# Reshaping a minibinder against SufE

The binder covered a mostly helical patch on SufE, an Fe-S cluster assembly protein from Chromatiales. Two neighbouring phenylalanines and a tyrosine gave this surface an aromatic centre, surrounded by polar, largely acidic side chains.

Target sequence: MSDPKAAIAELNEEFAFFDDWTDRYQYIIDMGKQLPAFPADKQDDAHKFHGCQSQVWFDYAWDGDRLMLQGTSDATIVKGLIALLFRVYNGQTAEDILATDPELLDTLGLKAHLSANRATGLVGMIQKIRSIAAESGH

Starting 73-residue binder: MTEKEKRFIEFLLDFGENYKKGKFKPGMIVMLNNPKHKKILRKKLIKLIKKNRDKIEPDKLKQLNEVVKILEQ

All structures and binding outcomes here were predicted, not measured. Each trial made replacements in the best design so far, called the template, and was compared with it.

## Trial 1: N33Q + K36E

Binder Asn33 grazed target Gln34, and binder Lys36 formed a salt bridge with target Asp23. The variant's predicted affinity was lower than the template's. Binder Gln33 gained a hydrogen bond to target Gln34, but Glu36 found no steady partner. Losing the salt bridge and bringing negative charge toward an acidic surface probably outweighed the gain.

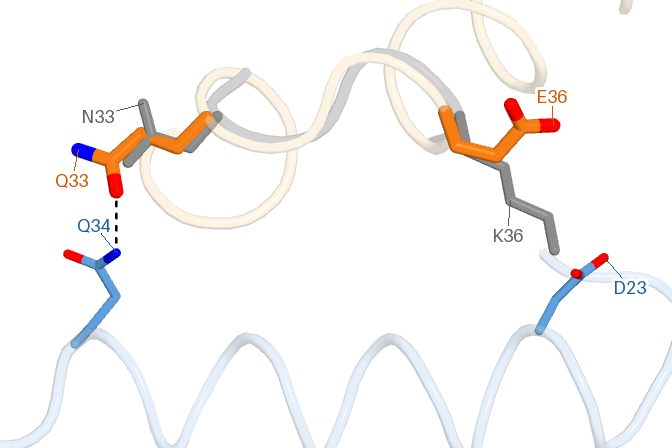
N33Q + K36E near target Asp23 and Gln34, with old side chains gray, new ones orange and target residues blue. Throughout, dashed lines are the polar contacts of just the one model drawn; the text counts only contacts that most of the models share.

## Trial 2: F11Q + P26V

Binder Phe11 lay against target Glu14 and Phe17, and binder Pro26 against target Arg87. With these replacements, the complex was predicted to be far less stable. Gln11 met target Glu13 instead, Val26 met target Gln34, and other contacts shifted. Removing an aromatic partner of target Phe17 may have unsettled the interface, though neither replacement was tested alone.

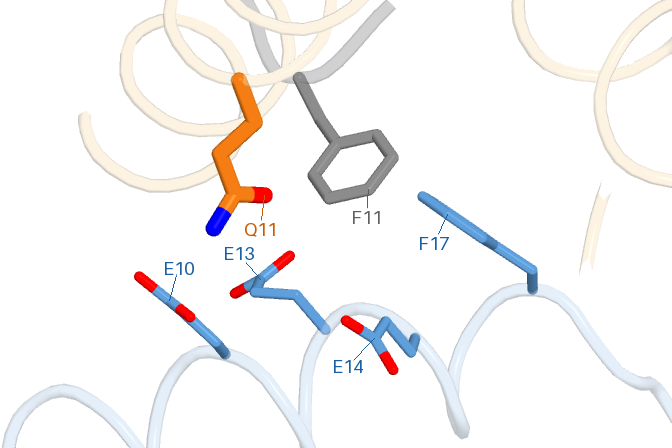
F11Q with target Glu10, Glu13, Glu14 and Phe17.

## Trial 3: R7V + N65E

Neither Arg7, in the binder's first helix, nor Asn65, in its fourth, touched the target steadily. Affinity was predicted to increase, and both replacements entered the template. Val7 rested against target Glu13, while Glu65 made no lasting contact. The added packing plausibly helped, but a contribution from Glu65 could not be excluded.

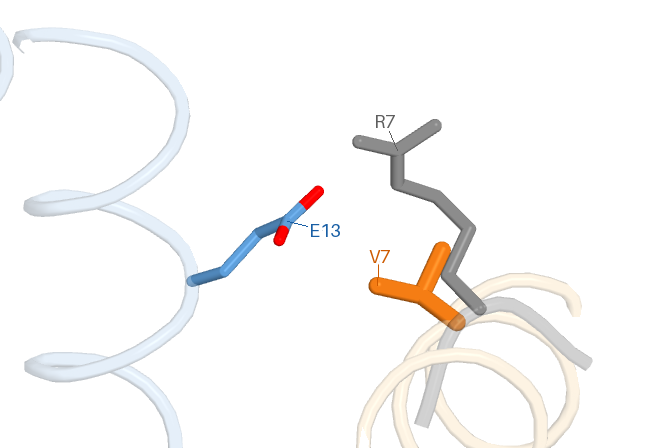
R7V beside target Glu13.

## Trial 4: F8I + N34D

Binder Phe8 covered target Ala16 and Phe17, while Asn34, in a binder loop, hydrogen-bonded to target Asp30. The pair badly hurt predicted binding. The variant could not be placed reliably on the target, leaving its contacts unknown. Aspartate lacks asparagine's donor group and might have repelled target Asp30.

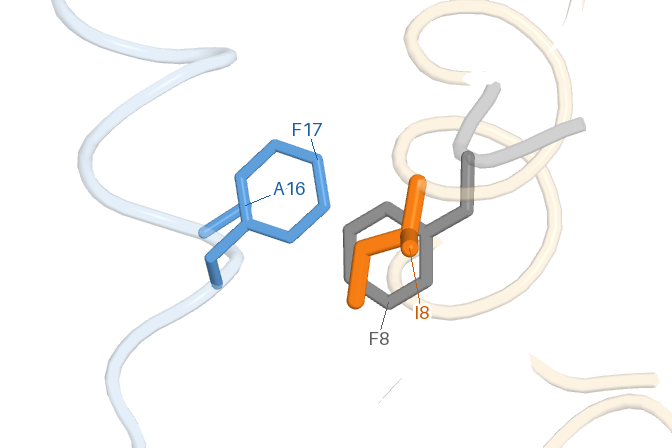
F8I with target Ala16 and Phe17.

## Trial 5: F8L + V30K

Binder Phe8 touched target Ala16 and Phe17, and Val30, in the binder's second helix, nestled against target Tyr27, Asp30 and Met31. Computed affinity was far lower, and no dependable binding arrangement emerged. A long, charged lysine probably fitted poorly where valine had sat, although Leu8 may have shared the cost.

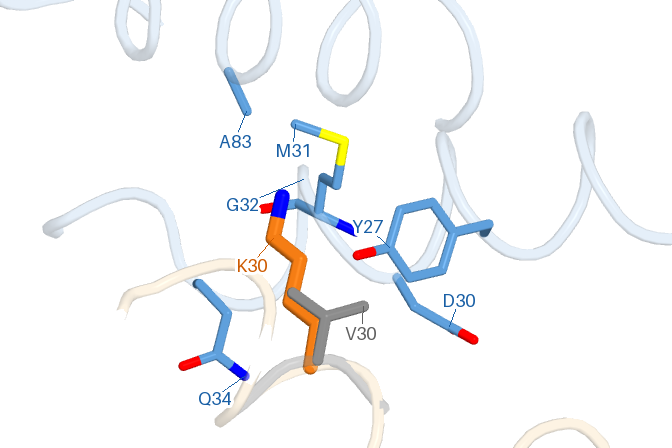
V30K, laid onto the template's pose, near target Tyr27, Asp30 and Met31.

## Trial 6: K4I + G27F

Binder Lys4 brushed target Ala16, and binder Gly27 lay just within reach of target Glu14, Tyr27 and Arg87. The modelled complex became much less stable, with the binder's placement uncertain. Glycine lets a helix approach closely, so a rigid ring there may have crowded the target.

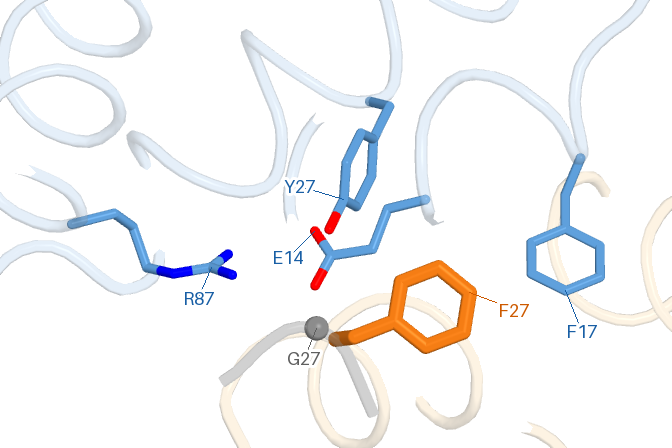
G27F among target Glu14, Phe17, Tyr27 and Arg87.

## Trial 7: M31H + I40M

Binder Met31 pressed against target Glu14 and Tyr27, and binder Ile40 against target Phe18 and Asp23. Affinity was expected to fall sharply. Without a trustworthy complex, the cause remained open, but polar histidine may have suited the aromatic centre less well than methionine.

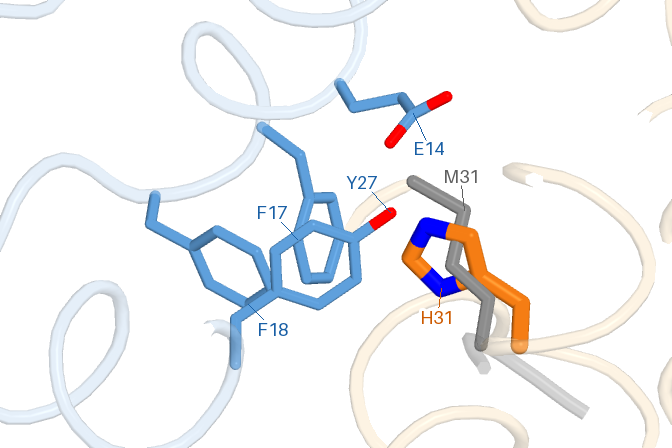
M31H with target Glu14, Phe17, Phe18 and Tyr27.

## Trial 8: H37I + K44V

In the binder's third helix, His37 contacted target Phe18, Gln26 and Tyr27 and hydrogen-bonded to Asp30. Binder Lys44 lay along target Phe17 and formed a salt bridge with Asp19. Replacing both hurt predicted binding. The new side chains kept the contacts with the aromatic residues but lost the rest, suggesting that hydrophobic contact alone could not replace the polar links.

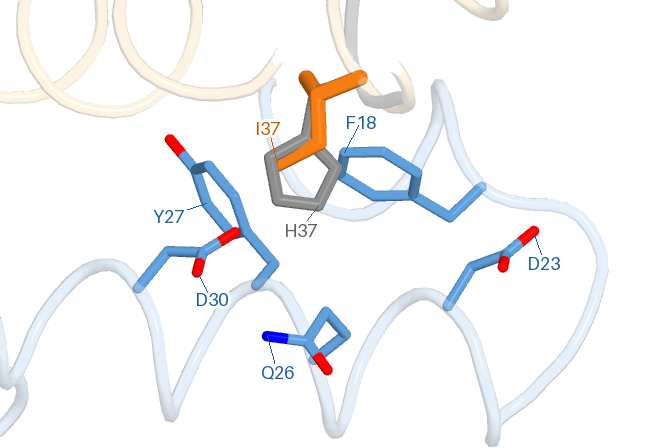
H37I with target Phe18, Gln26, Tyr27 and Asp30.

## Trial 9: G27R + I40M

Binder Gly27 skimmed target Glu14, Tyr27 and Arg87, while binder Ile40 met target Phe18 and Asp23. Predicted affinity was lower. Arg27 formed a salt bridge with target Glu14 but approached the likewise positive Arg87, and Met40 retained only target Phe18. Contacts shifted elsewhere too, with losses at binder Phe8, Phe11 and Leu12. Repulsion and displacement may have outweighed the new bridge.

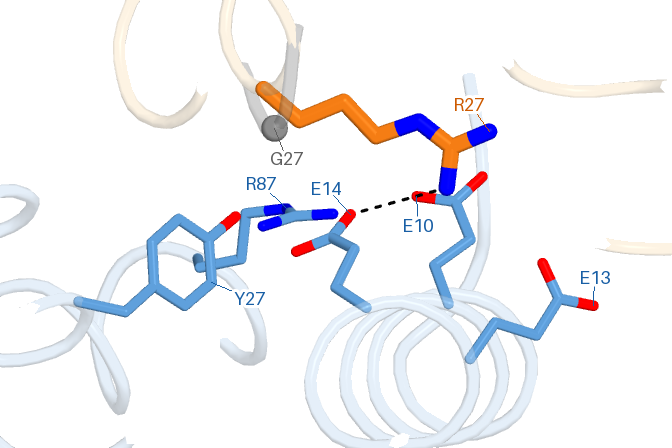
G27R near target Glu14, Tyr27 and Arg87.

## Trial 10: I29Q + N33L

Binder Ile29 leaned on target Gln34, which binder Asn33 only grazed. With this pair, the computed complex was far less stable and had no well-defined arrangement. Such modest contacts did not explain so large a loss.

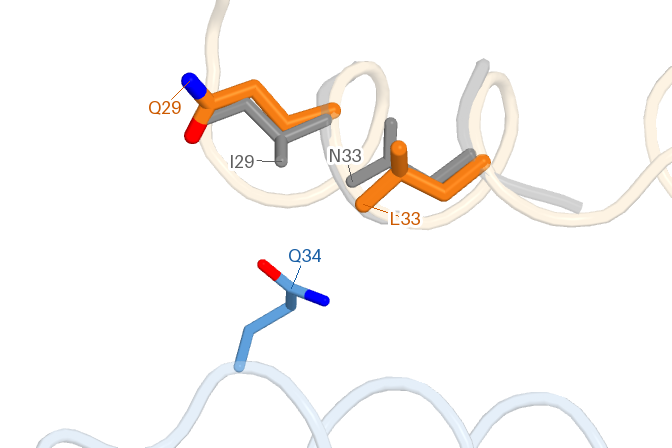
I29Q + N33L beside target Gln34.

## Trial 11: K4Q + F8V

Binder Lys4 lightly touched target Ala16, and binder Phe8 spanned target Ala16 and Phe17. Affinity was predicted to decrease. Gln4 kept the faint contact, whereas Val8 reached only target Phe17. Valine was probably too short to cover the same surface.

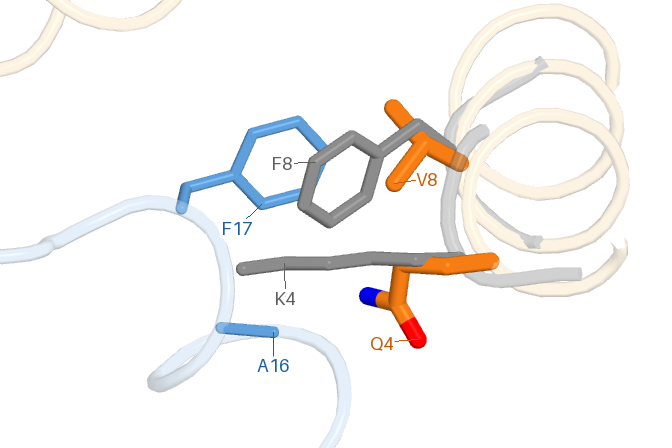
K4Q + F8V with target Ala16 and Phe17.

## Trial 12: F8M + M31F

Binder Phe8 sat against target Ala16 and Phe17, and binder Met31 against target Glu14 and Tyr27. The pair helped predicted binding and was carried into the template. Met8 preserved its position's contacts, while Phe31 kept the old partners and added target Phe17 and Phe18. Fuller packing of the aromatic centre was the likely reason, although the two effects were not separated.

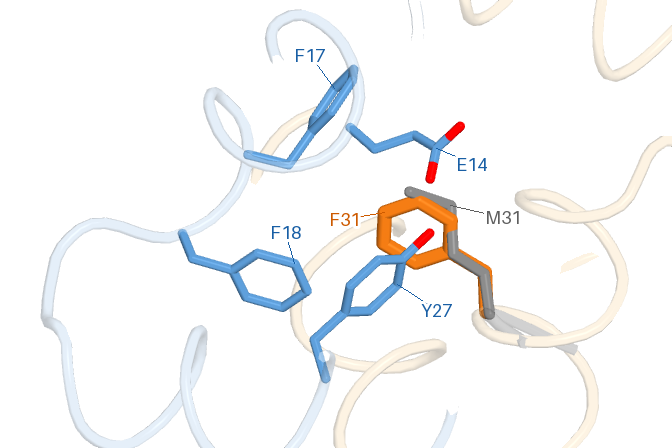
M31F with target Glu14, Phe17, Phe18 and Tyr27.

## Trial 13: L12F + N33D

Binder Leu12 contacted target Phe17, and binder Asn33 brushed target Gln34. Modelled affinity was far lower than the new template's. Phe12 still touched target Phe17, and Asp33 hydrogen-bonded to target Gln34. However, binder Val7, Phe11 and Phe31 lost target Glu13, Glu14 and Phe17, respectively. The larger ring may have displaced its neighbours, and the added negative charge may also have cost something.

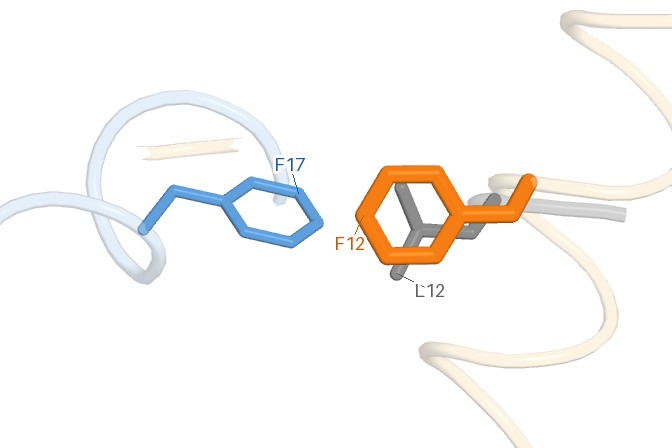
L12F beside target Phe17.

## Trial 14: F11P + H37F

Binder Phe11 rested on target Glu14 and Phe17, while binder His37 met target Phe18, Gln26, Tyr27 and Asp30. The complex was expected to be much less stable. Pro11 touched only target Glu13, which binder Val7 lost, and Phe37 kept the packing without the hydrogen bond to target Asp30. A new salt bridge from binder Lys25 to target Glu10 did not compensate. Besides removing an aromatic side chain, proline probably distorted the first helix.

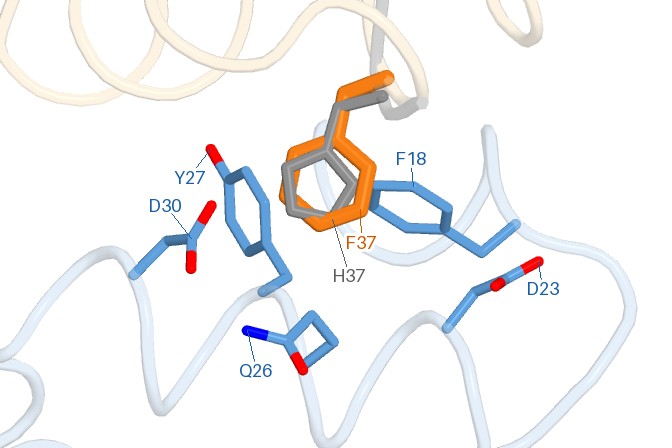
H37F with target Phe18, Gln26, Tyr27 and Asp30.

## Trial 15: K4R + L12Y

Binder Lys4 scarcely reached target Ala16, and binder Leu12 adjoined target Phe17. Predicted affinity dropped steeply, and no reliable complex emerged. Since arginine preserved the charge, suspicion fell on Tyr12, a bulky ring like the earlier Phe12.

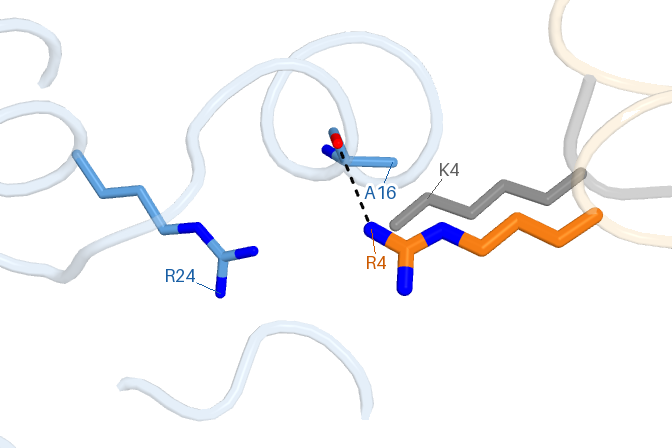
K4R near target Ala16 and Arg24.

## Trial 16: F11L + F31Y

Binder Phe11 and Phe31 both contacted target Glu14 and Phe17, with Phe31 also reaching target Phe18 and Tyr27. These replacements severely hurt computed binding and left the binder's position unresolved. Leucine may have covered too little surface, or tyrosine's hydroxyl may have been buried without a partner.

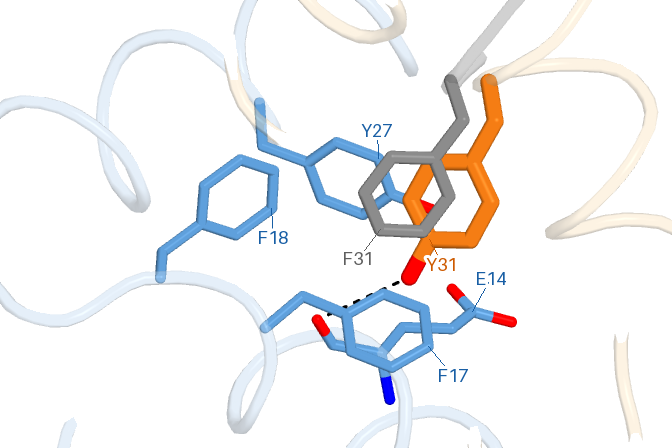
F31Y with target Glu14, Phe17, Phe18 and Tyr27.

## Trial 17: F31L + L41I

Binder Phe31 bridged target Glu14, Phe17, Phe18 and Tyr27, and binder Leu41 touched target Phe17. The variant had lower predicted affinity. Ile41 kept its contact, but Leu31 reached only target Phe18 and Tyr27, suggesting that it underfilled the centre.

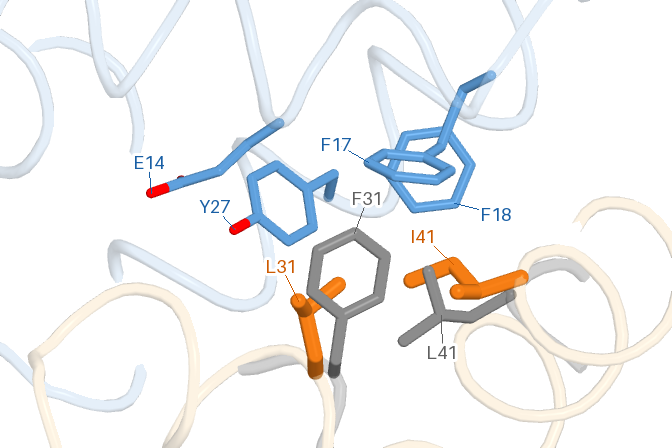
F31L + L41I with target Glu14, Phe17, Phe18 and Tyr27.

## The best design

The best design carried R7V + F8M + M31F + N65E, from trials 3 and 12. Its interface was modelled with confidence, and its predicted binding was far better than the starting design's.

Final sequence: MTEKEKVMIEFLLDFGENYKKGKFKPGMIVFLNNPKHKKILRKKLIKLIKKNRDKIEPDKLKQLEEVVKILEQ

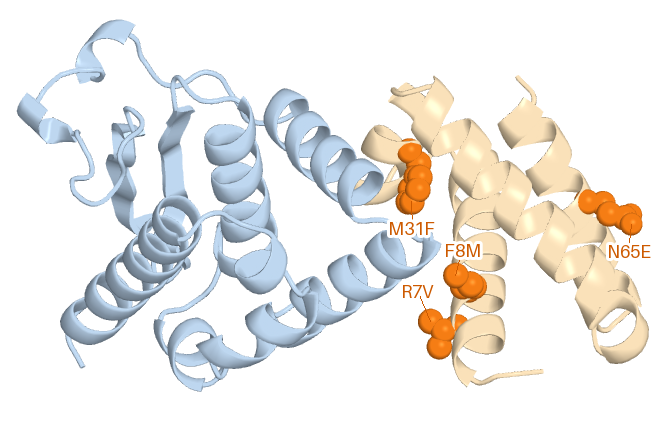
The whole final complex, with the target pale blue, the binder pale orange and side chains that differ from the start as orange spheres.

## What this target wants from a binder

The predictions favored close hydrophobic packing around target Phe17, Phe18 and Tyr27. On the binder, that meant phenylalanine at 11 and 31, methionine or phenylalanine at 8, leucine at 12 and valine at 7 and 30, supported by Pro26, Ile40 and Leu41.

Around that centre, they favored partners for the target's acids: hydrogen bonds from binder Asn34 and His37 to target Asp30, and salt bridges from binder Lys36 and Lys44 to target Asp23 and Asp19, respectively.

They disfavored designs with acids at binder positions 34 or 36, lysine at 30, bulk at 27, rings at 12, branched aliphatic residues at 8, polar rings or leucine at 31, nonpolar residues at 37 or 44, or any tested replacement of Phe11. Because replacements always came in pairs, each single-position preference remained an inference.